# A Minibinder Interface on a MaoC-like Protein

## The starting design

The starting design is a 66-residue minibinder with three helices, modelled against a MaoC-like domain-containing protein from Hyphomicrobiales.

Target sequence: MLFFEDIEIGEITRLGSHTFTEAEIVAFARAWDPQPFHLDPLAGARTPFGSLVASGWQTVAIAAKLRAQACAHLHETLRREGKKVPRIGPSPGFRNLRWLRPVRAGDTLTFESEVTAKKGSASRPEWGLVFTHETGLDPAGTLVFELTNCIFVERLEA

Starting binder: SEDELVERMLKTIKRMKKETGFSDEEGITLPDADYLRMLIFVLKQDAPKPLTNEDLYRLILNDDDQ

Modelled complex:
Amino acid sequence: MLFFEDIEIGEITRLGSHTFTEAEIVAFARAWDPQPFHLDPLAGARTPFGSLVASGWQTVAIAAKLRAQACAHLHETLRREGKKVPRIGPSPGFRNLRWLRPVRAGDTLTFESEVTAKKGSASRPEWGLVFTHETGLDPAGTLVFELTNCIFVERLEA
Amino acid sequence: SEDELVERMLKTIKRMKKETGFSDEEGITLPDADYLRMLIFVLKQDAPKPLTNEDLYRLILNDDDQ
Repeated sequence: MLFFEDIEIGEITRLGSHTFTEAEIVAFARAWDPQPFHLDPLAGARTPFGSLVASGWQTVAIAAKLRAQACAHLHETLRREGKKVPRIGPSPGFRNLRWLRPVRAGDTLTFESEVTAKKGSASRPEWGLVFTHETGLDPAGTLVFELTNCIFVERLEA
Repeated sequence: SEDELVERMLKTIKRMKKETGFSDEEGITLPDADYLRMLIFVLKQDAPKPLTNEDLYRLILNDDDQ
């Protein structure tokens, strides 16, 4: 993220891509979401999914990881250029989480973040709240996953 | 420990919510301990070097809790 004042509504950032392997799907499911169709391809084949599918929560976690890594990379670039780097506060949460299509072993999703709104704080002038529409898209551009994230971002004019 | 890290993260989230006057009326689902542990799990999964608790705190919260 840039400083609050420099963020433009409608700005889209490509966060990166992730390939969901069978091994990673099973490992996540064992820890967090141990449903048969997340653990065993044969069990998955017997469901309406028709195959082993990733937990929806794995997709949420991967999106957050790529977002954090993209932010860290941008901030490293700004520091190398001698520019000020904003503090990024903790996300107060998300809303409108949707899992629109299943994610299967071998699938690759590309994740994007679009700034949809900005909200200043009168009580804490050093912070602004930025809302982003977070998406996971398949190679054909079909929406697979989405949510709205909220992020506290440092303001230049605190 | 990871328990201490998650507790620290939750305190920081709660502090920021209180200090900014952020309202639950916007339909926001707050991060809980399970969400934070899932994110830690995913961050560690392919890390080329072991991540410290400070690395994880910085990547997830990007905040100084001093």

Binder helix 1 and the turn after it place M16, T20 and F22 on a patch formed by target P90, W127, L129 and F152. The binder's central loop follows target G93 to R95, with T29 pairing its backbone with that of target F94. Helix 2 lays M38, L39, F41 and V42 across a helical target surface that includes F28, W32, W57 and A61. Helix 3 and the tail approach target P90 and I88.

All structures and changes in binding described here come from prediction, not measurement. Replacements are always in the binder, and each mutant is built on and compared with the current lead, initially the starting design.

## Helix 2 and the flanking contacts

The mutant M16I/I28M/M38T/L39Q is far inferior by the score. It has no reliable pose, so its new contacts are unknown. M38T and L39Q put polar groups where hydrophobic side chains met target aromatic rings and alanines, a plausible cost that cannot be separated from the other replacements.

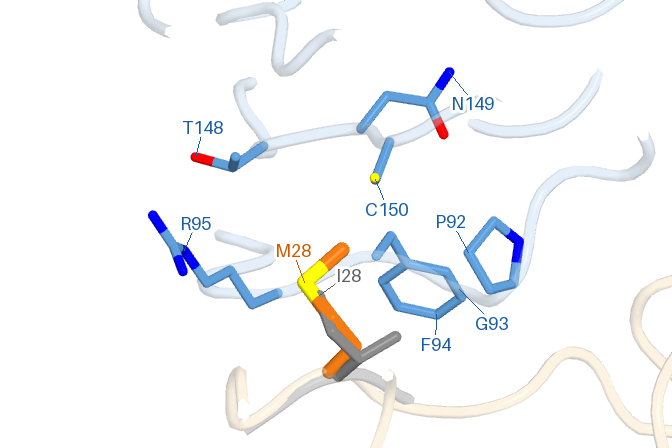
I28M beside target G93, F94, R95 and C150, with the old side chain gray, the new one orange and target residues blue. Dashes in these pictures mark polar contacts in a single prediction; the text follows the consensus of the predictions, so the two can differ.

T29L/R37Y/F41Y/L43E is also far inferior by the score and cannot be placed with confidence. F41Y adds a hydroxyl to a ring that lay against target A27, F28 and W32, while L43E puts a charge at a packing position. Either could contribute, but neither is tested alone.

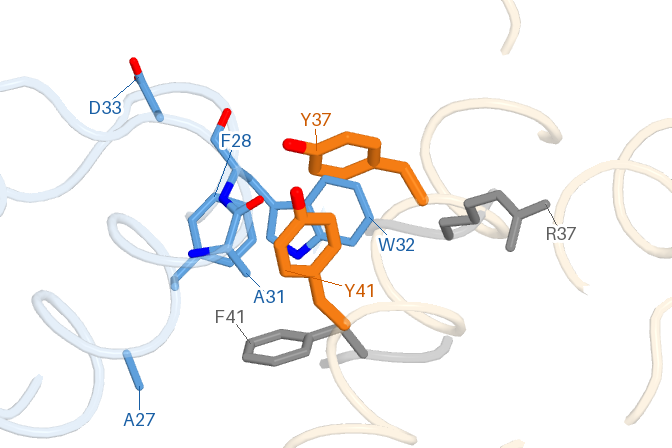
F41Y and R37Y near target A27, F28 and W32, with the mutant laid onto the earlier pose.

L61V is superior by the score and becomes the current lead. Valine, like leucine, rests on target P90. Binder K17, T20 and L59 gain contacts with target P92, S121 and A68 respectively, although others lapse, including binder T12's packing on P90. The shorter side chain may let the whole binder settle differently.

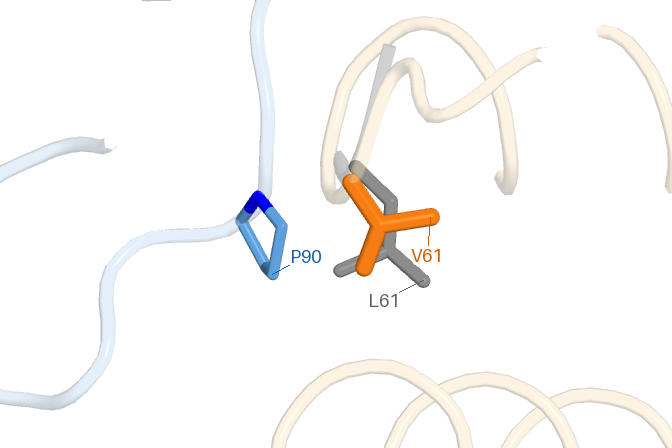
L61V beside target P90.

L30F/N62R is level with the current lead and is not kept. Position 30 only grazes the target with either side chain. Arginine retains the contact with target I88 and reaches A68, without evident benefit.

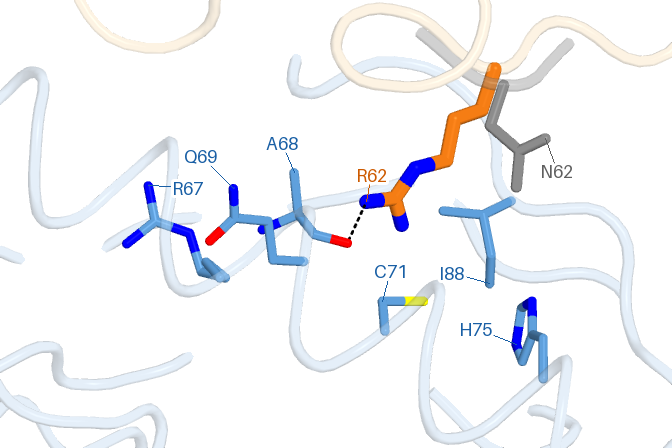
N62R near target A68, Q69 and I88.

With V42G, the design is far inferior by the score. Valine sits among target F28, A61, I62 and K65, whereas glycine yields no dependable pose. Removing the side chain probably leaves a cavity, and glycine's flexibility may also destabilize helix 2.

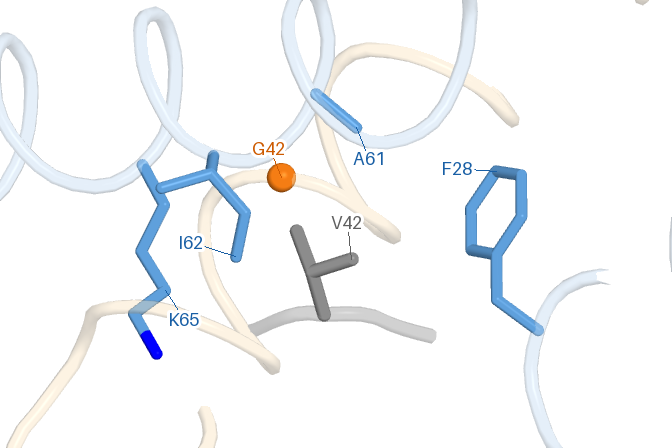
V42G among target F28, A61, I62 and K65, with the mutant laid onto the earlier pose.

E19M/L59M proves far inferior by the score. M19 still lies against target R124 but cannot form glutamate's salt bridge, and binder T20 loses its backbone hydrogen bonds to target S121 and S123. M59 only skims target A68, where leucine packed. Either site could account for the decline.

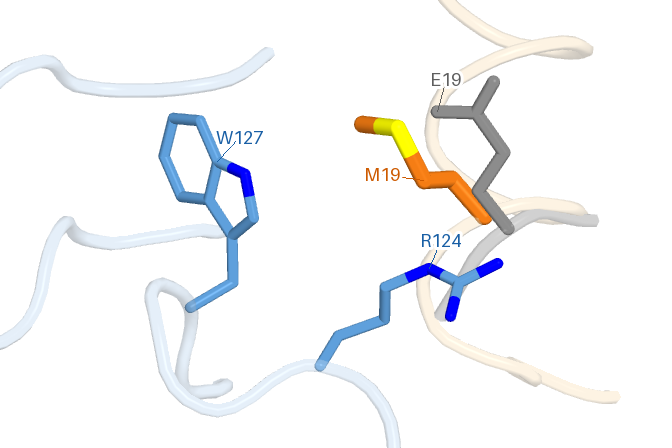
E19M beside target R124 and W127.

R37F/D64W is likewise far inferior by the score, and its placement is uncertain. R37 lay against target W32, while D64 had no lasting partner. Exchanging charged residues for large rings may disturb the fold or the fit, but the contacts cannot settle this.

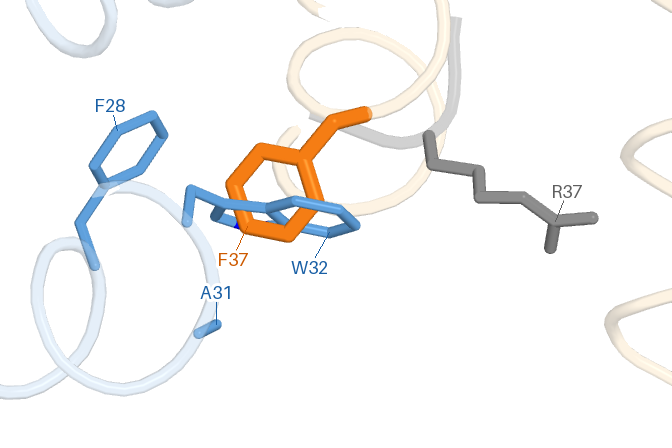
R37F near target F28, A31 and W32, with the mutant laid onto the earlier pose.

## The central loop and helix 1

L30P is superior by the score and joins L61V in the current lead. Both leucine and proline merely brush target P92 and G93, so direct contact does not explain the gain. Elsewhere, binder F41 gains packing with target A27, while binder E19 and L59 lose some. Proline restricts backbone rotation and may hold the loop in a shape that suits the neighbouring backbone pairing with target F94.

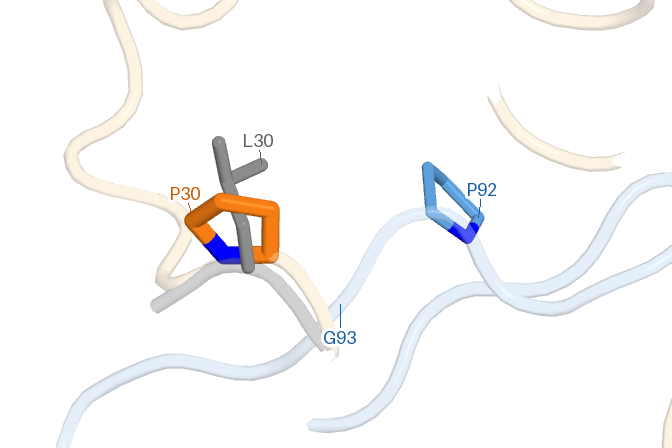
L30P beside target P92 and G93.

At the same position, P30I is inferior by the score, so proline stays. Isoleucine makes only glancing contact with target P92. Since leucine, phenylalanine and isoleucine all fall short of proline, backbone geometry seems to matter more here than hydrophobic bulk.

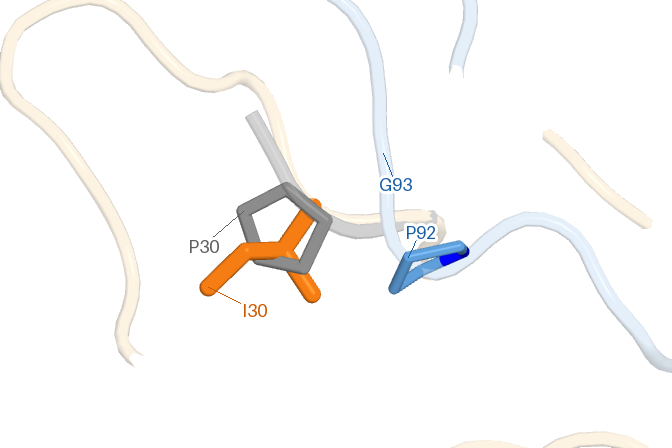
P30I beside target P92 and G93.

T12I/K17H/E26M/M38Y is far inferior by the score and gives no trustworthy pose. E26M removes the charge that paired with target R95 and K119. M38Y puts a rigid ring where flexible methionine fitted among target F28, W32 and W57. Crowding is a reasonable suspicion, though no replacement is isolated.

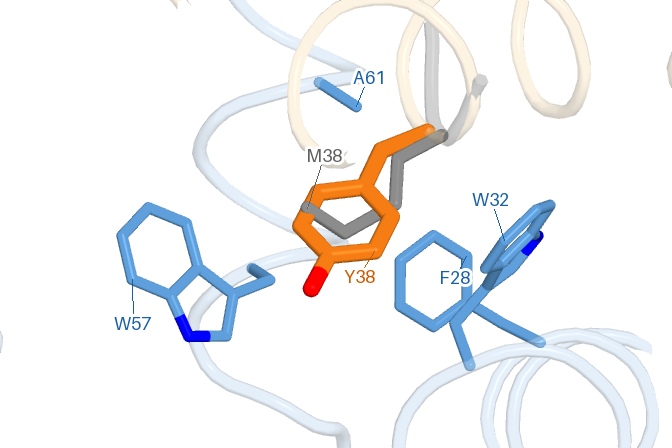
M38Y among target F28, W32, W57 and A61.

T20Y is about equal to the current lead by the score and is set aside. Tyrosine spreads over target W127, G128, L129 and F152 and hydrogen-bonds to the backbone of K119. The bonds from the binder backbone to target S121 and S123 disappear, however, so gains and losses may cancel.

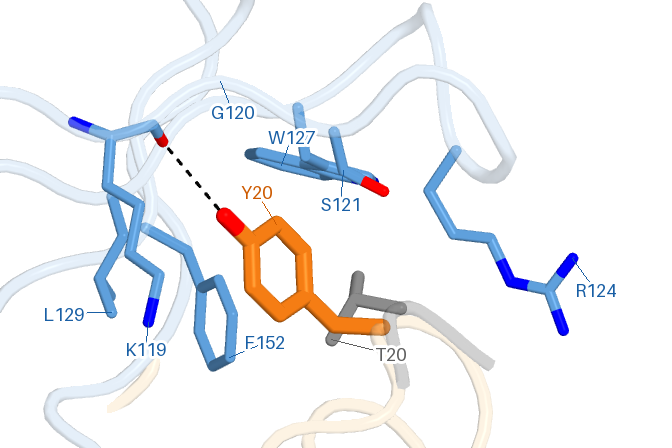
T20Y near target K119, S121, W127, L129 and F152.

## The tail and the loop contacts

N62G/D64A is superior by the score, and both replacements are carried forward. G62 largely gives up packing on target I88, and binder A64 only lightly meets target I88 to P90 and W127. Between them, binder D63 now lies against target R87 and hydrogen-bonds to the I88 backbone through both its main chain and side chain. Added flexibility, reduced charge or both may let the tail align with this target loop.

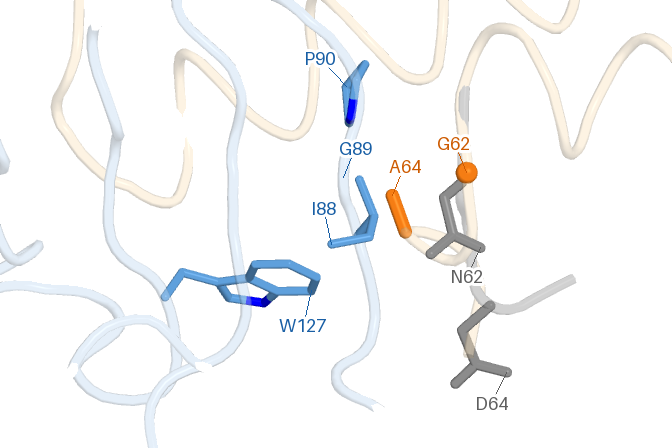
D64A and N62G near target I88, G89, P90 and W127, with the old binder laid onto the new pose.

E26P/T29V/D34T/D63N is superior by the score and becomes the current lead. P26, V29 and N63 preserve their predecessors' hydrogen bonds to target R95, F94 and I88. T34 packs against target W32, which aspartate hardly reached, and binder A64 gains backbone hydrogen bonds to target R87 and I88. A stiffer loop, closer packing and less negative charge may each help, but the credit belongs to the set.

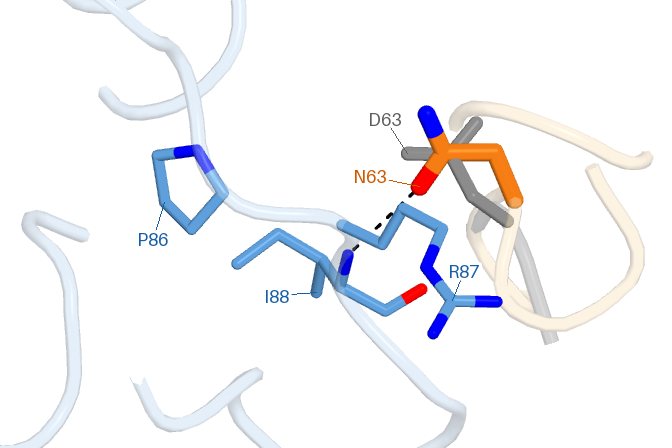
D63N beside target P86, R87 and I88.

## The helical faces

L43F leaves the score essentially unchanged and is not adopted. Phenylalanine extends leucine's contact with target K65 to target A64 and A68, but binder L39 and L59 lose their packing on those same alanines. The ring appears to take over surface that was already covered.

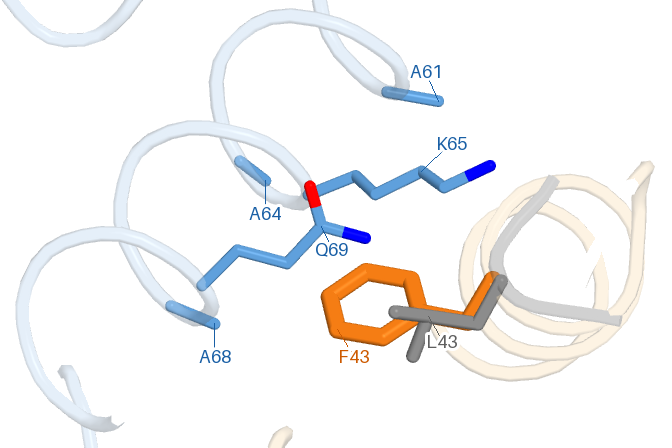
L43F near target A64, K65 and A68.

T34F/V61Y is far inferior by the score. The new rings keep the old partners, target W32 and P90, yet binder F22 loses contact with target K119, G120 and S121. Extra bulk at either site may shift the binder, a reading consistent with the earlier benefit of shortening residue 61.

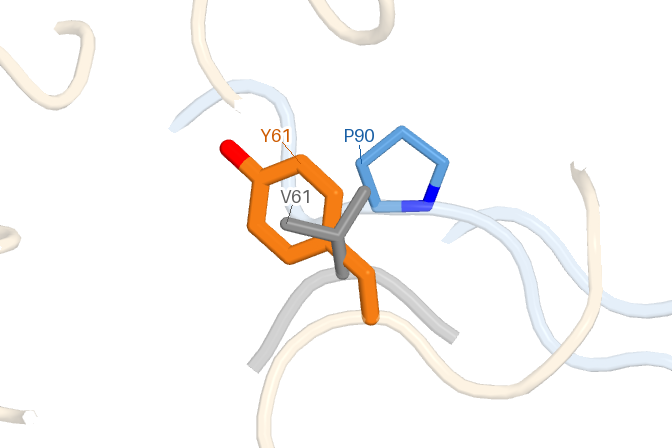
V61Y beside target P90.

E19D/E25K/V42L/N63M is also far inferior by the score. D19 retains the salt bridge to target R124, but K25 loses glutamate's pairing with target K119 and its packing on F131. L42 keeps target A61 and I62 while losing F28 and K65, and M63 lacks asparagine's side-chain hydrogen bond to target I88. The decline cannot be assigned to any one loss.

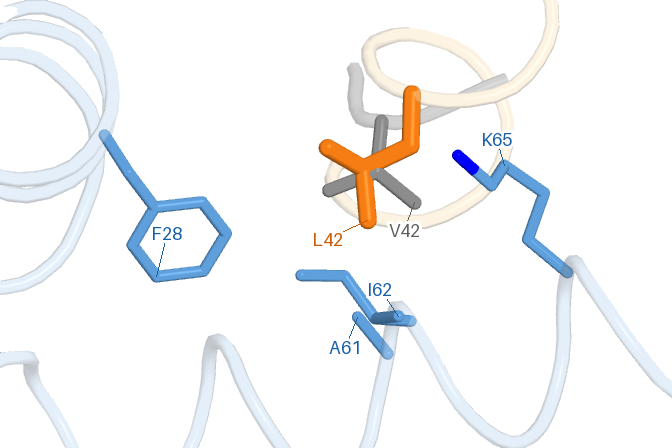
V42L among target F28, A61, I62 and K65.

Y35L is comparable to the current lead by the score, and tyrosine is retained. Leucine only brushes target W57, V60 and F94, whereas tyrosine packed against V60 and F94. Binder V29 gains packing on F94, which may compensate.

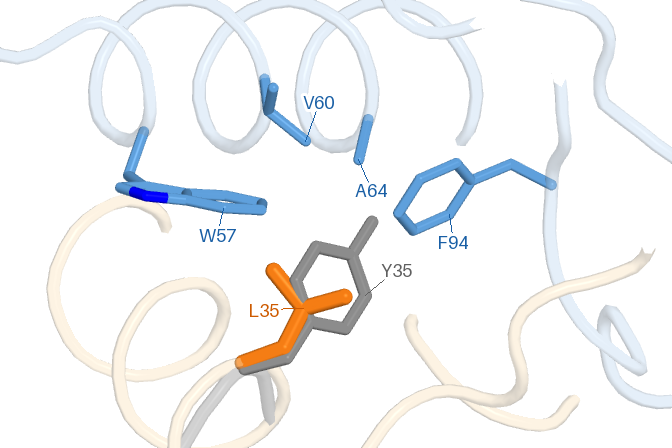
Y35L near target W57, V60 and F94.

## The whole interface

The best design carries E26P/T29V/L30P/D34T/L61V/N62G/D63N/D64A. It is far superior to the start by the score, and its interface is predicted with confidence.

Final binder: SEDELVERMLKTIKRMKKETGFSDEPGIVPPDATYLRMLIFVLKQDAPKPLTNEDLYRLIVGNADQ

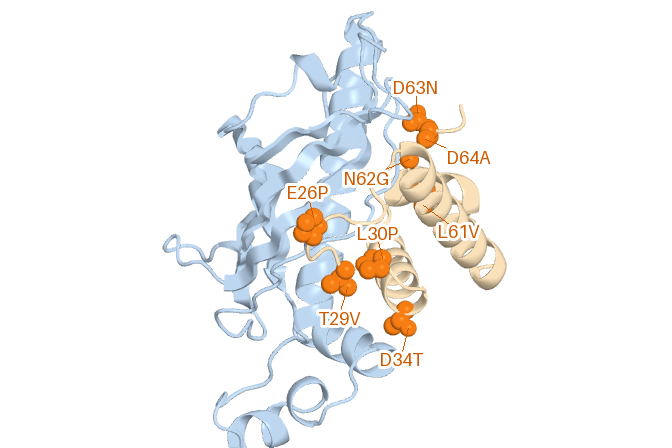
The final complex, with the target pale blue, the binder pale orange and side chains that differ from the start as orange spheres.

The predictions favor a hydrophobic face on binder helix 2, with M38, L39, F41 and V42 covering the target surface around F28, W32, W57 and A61. The evidence is most direct for valine at position 42, since the others change only in combination. On the target's strands and adjoining loops, binder M16 and F22 supply nonpolar packing, T20 supplies backbone hydrogen bonds, and acidic residues at 19 and 25 pair with target R124 and K119.

Along target R87 to R95, the predictions favor backbone pairing through binder positions 29, 63 and 64. The preferred setting has proline at 30, compact valine at 61, small residues at 62 and 64, and a hydrogen-bonding side chain at 63.

They disfavor glycine at 42 and, less certainly, polar replacements on the hydrophobic face, loss of the acids at 19 and 25, and bulky rings at 34, 37, 38, 61 or 64. New aromatic side chains at 20, 30 and 43 are tolerated but bring no predicted gain in binding, suggesting that this target rewards fit and backbone alignment more than added size.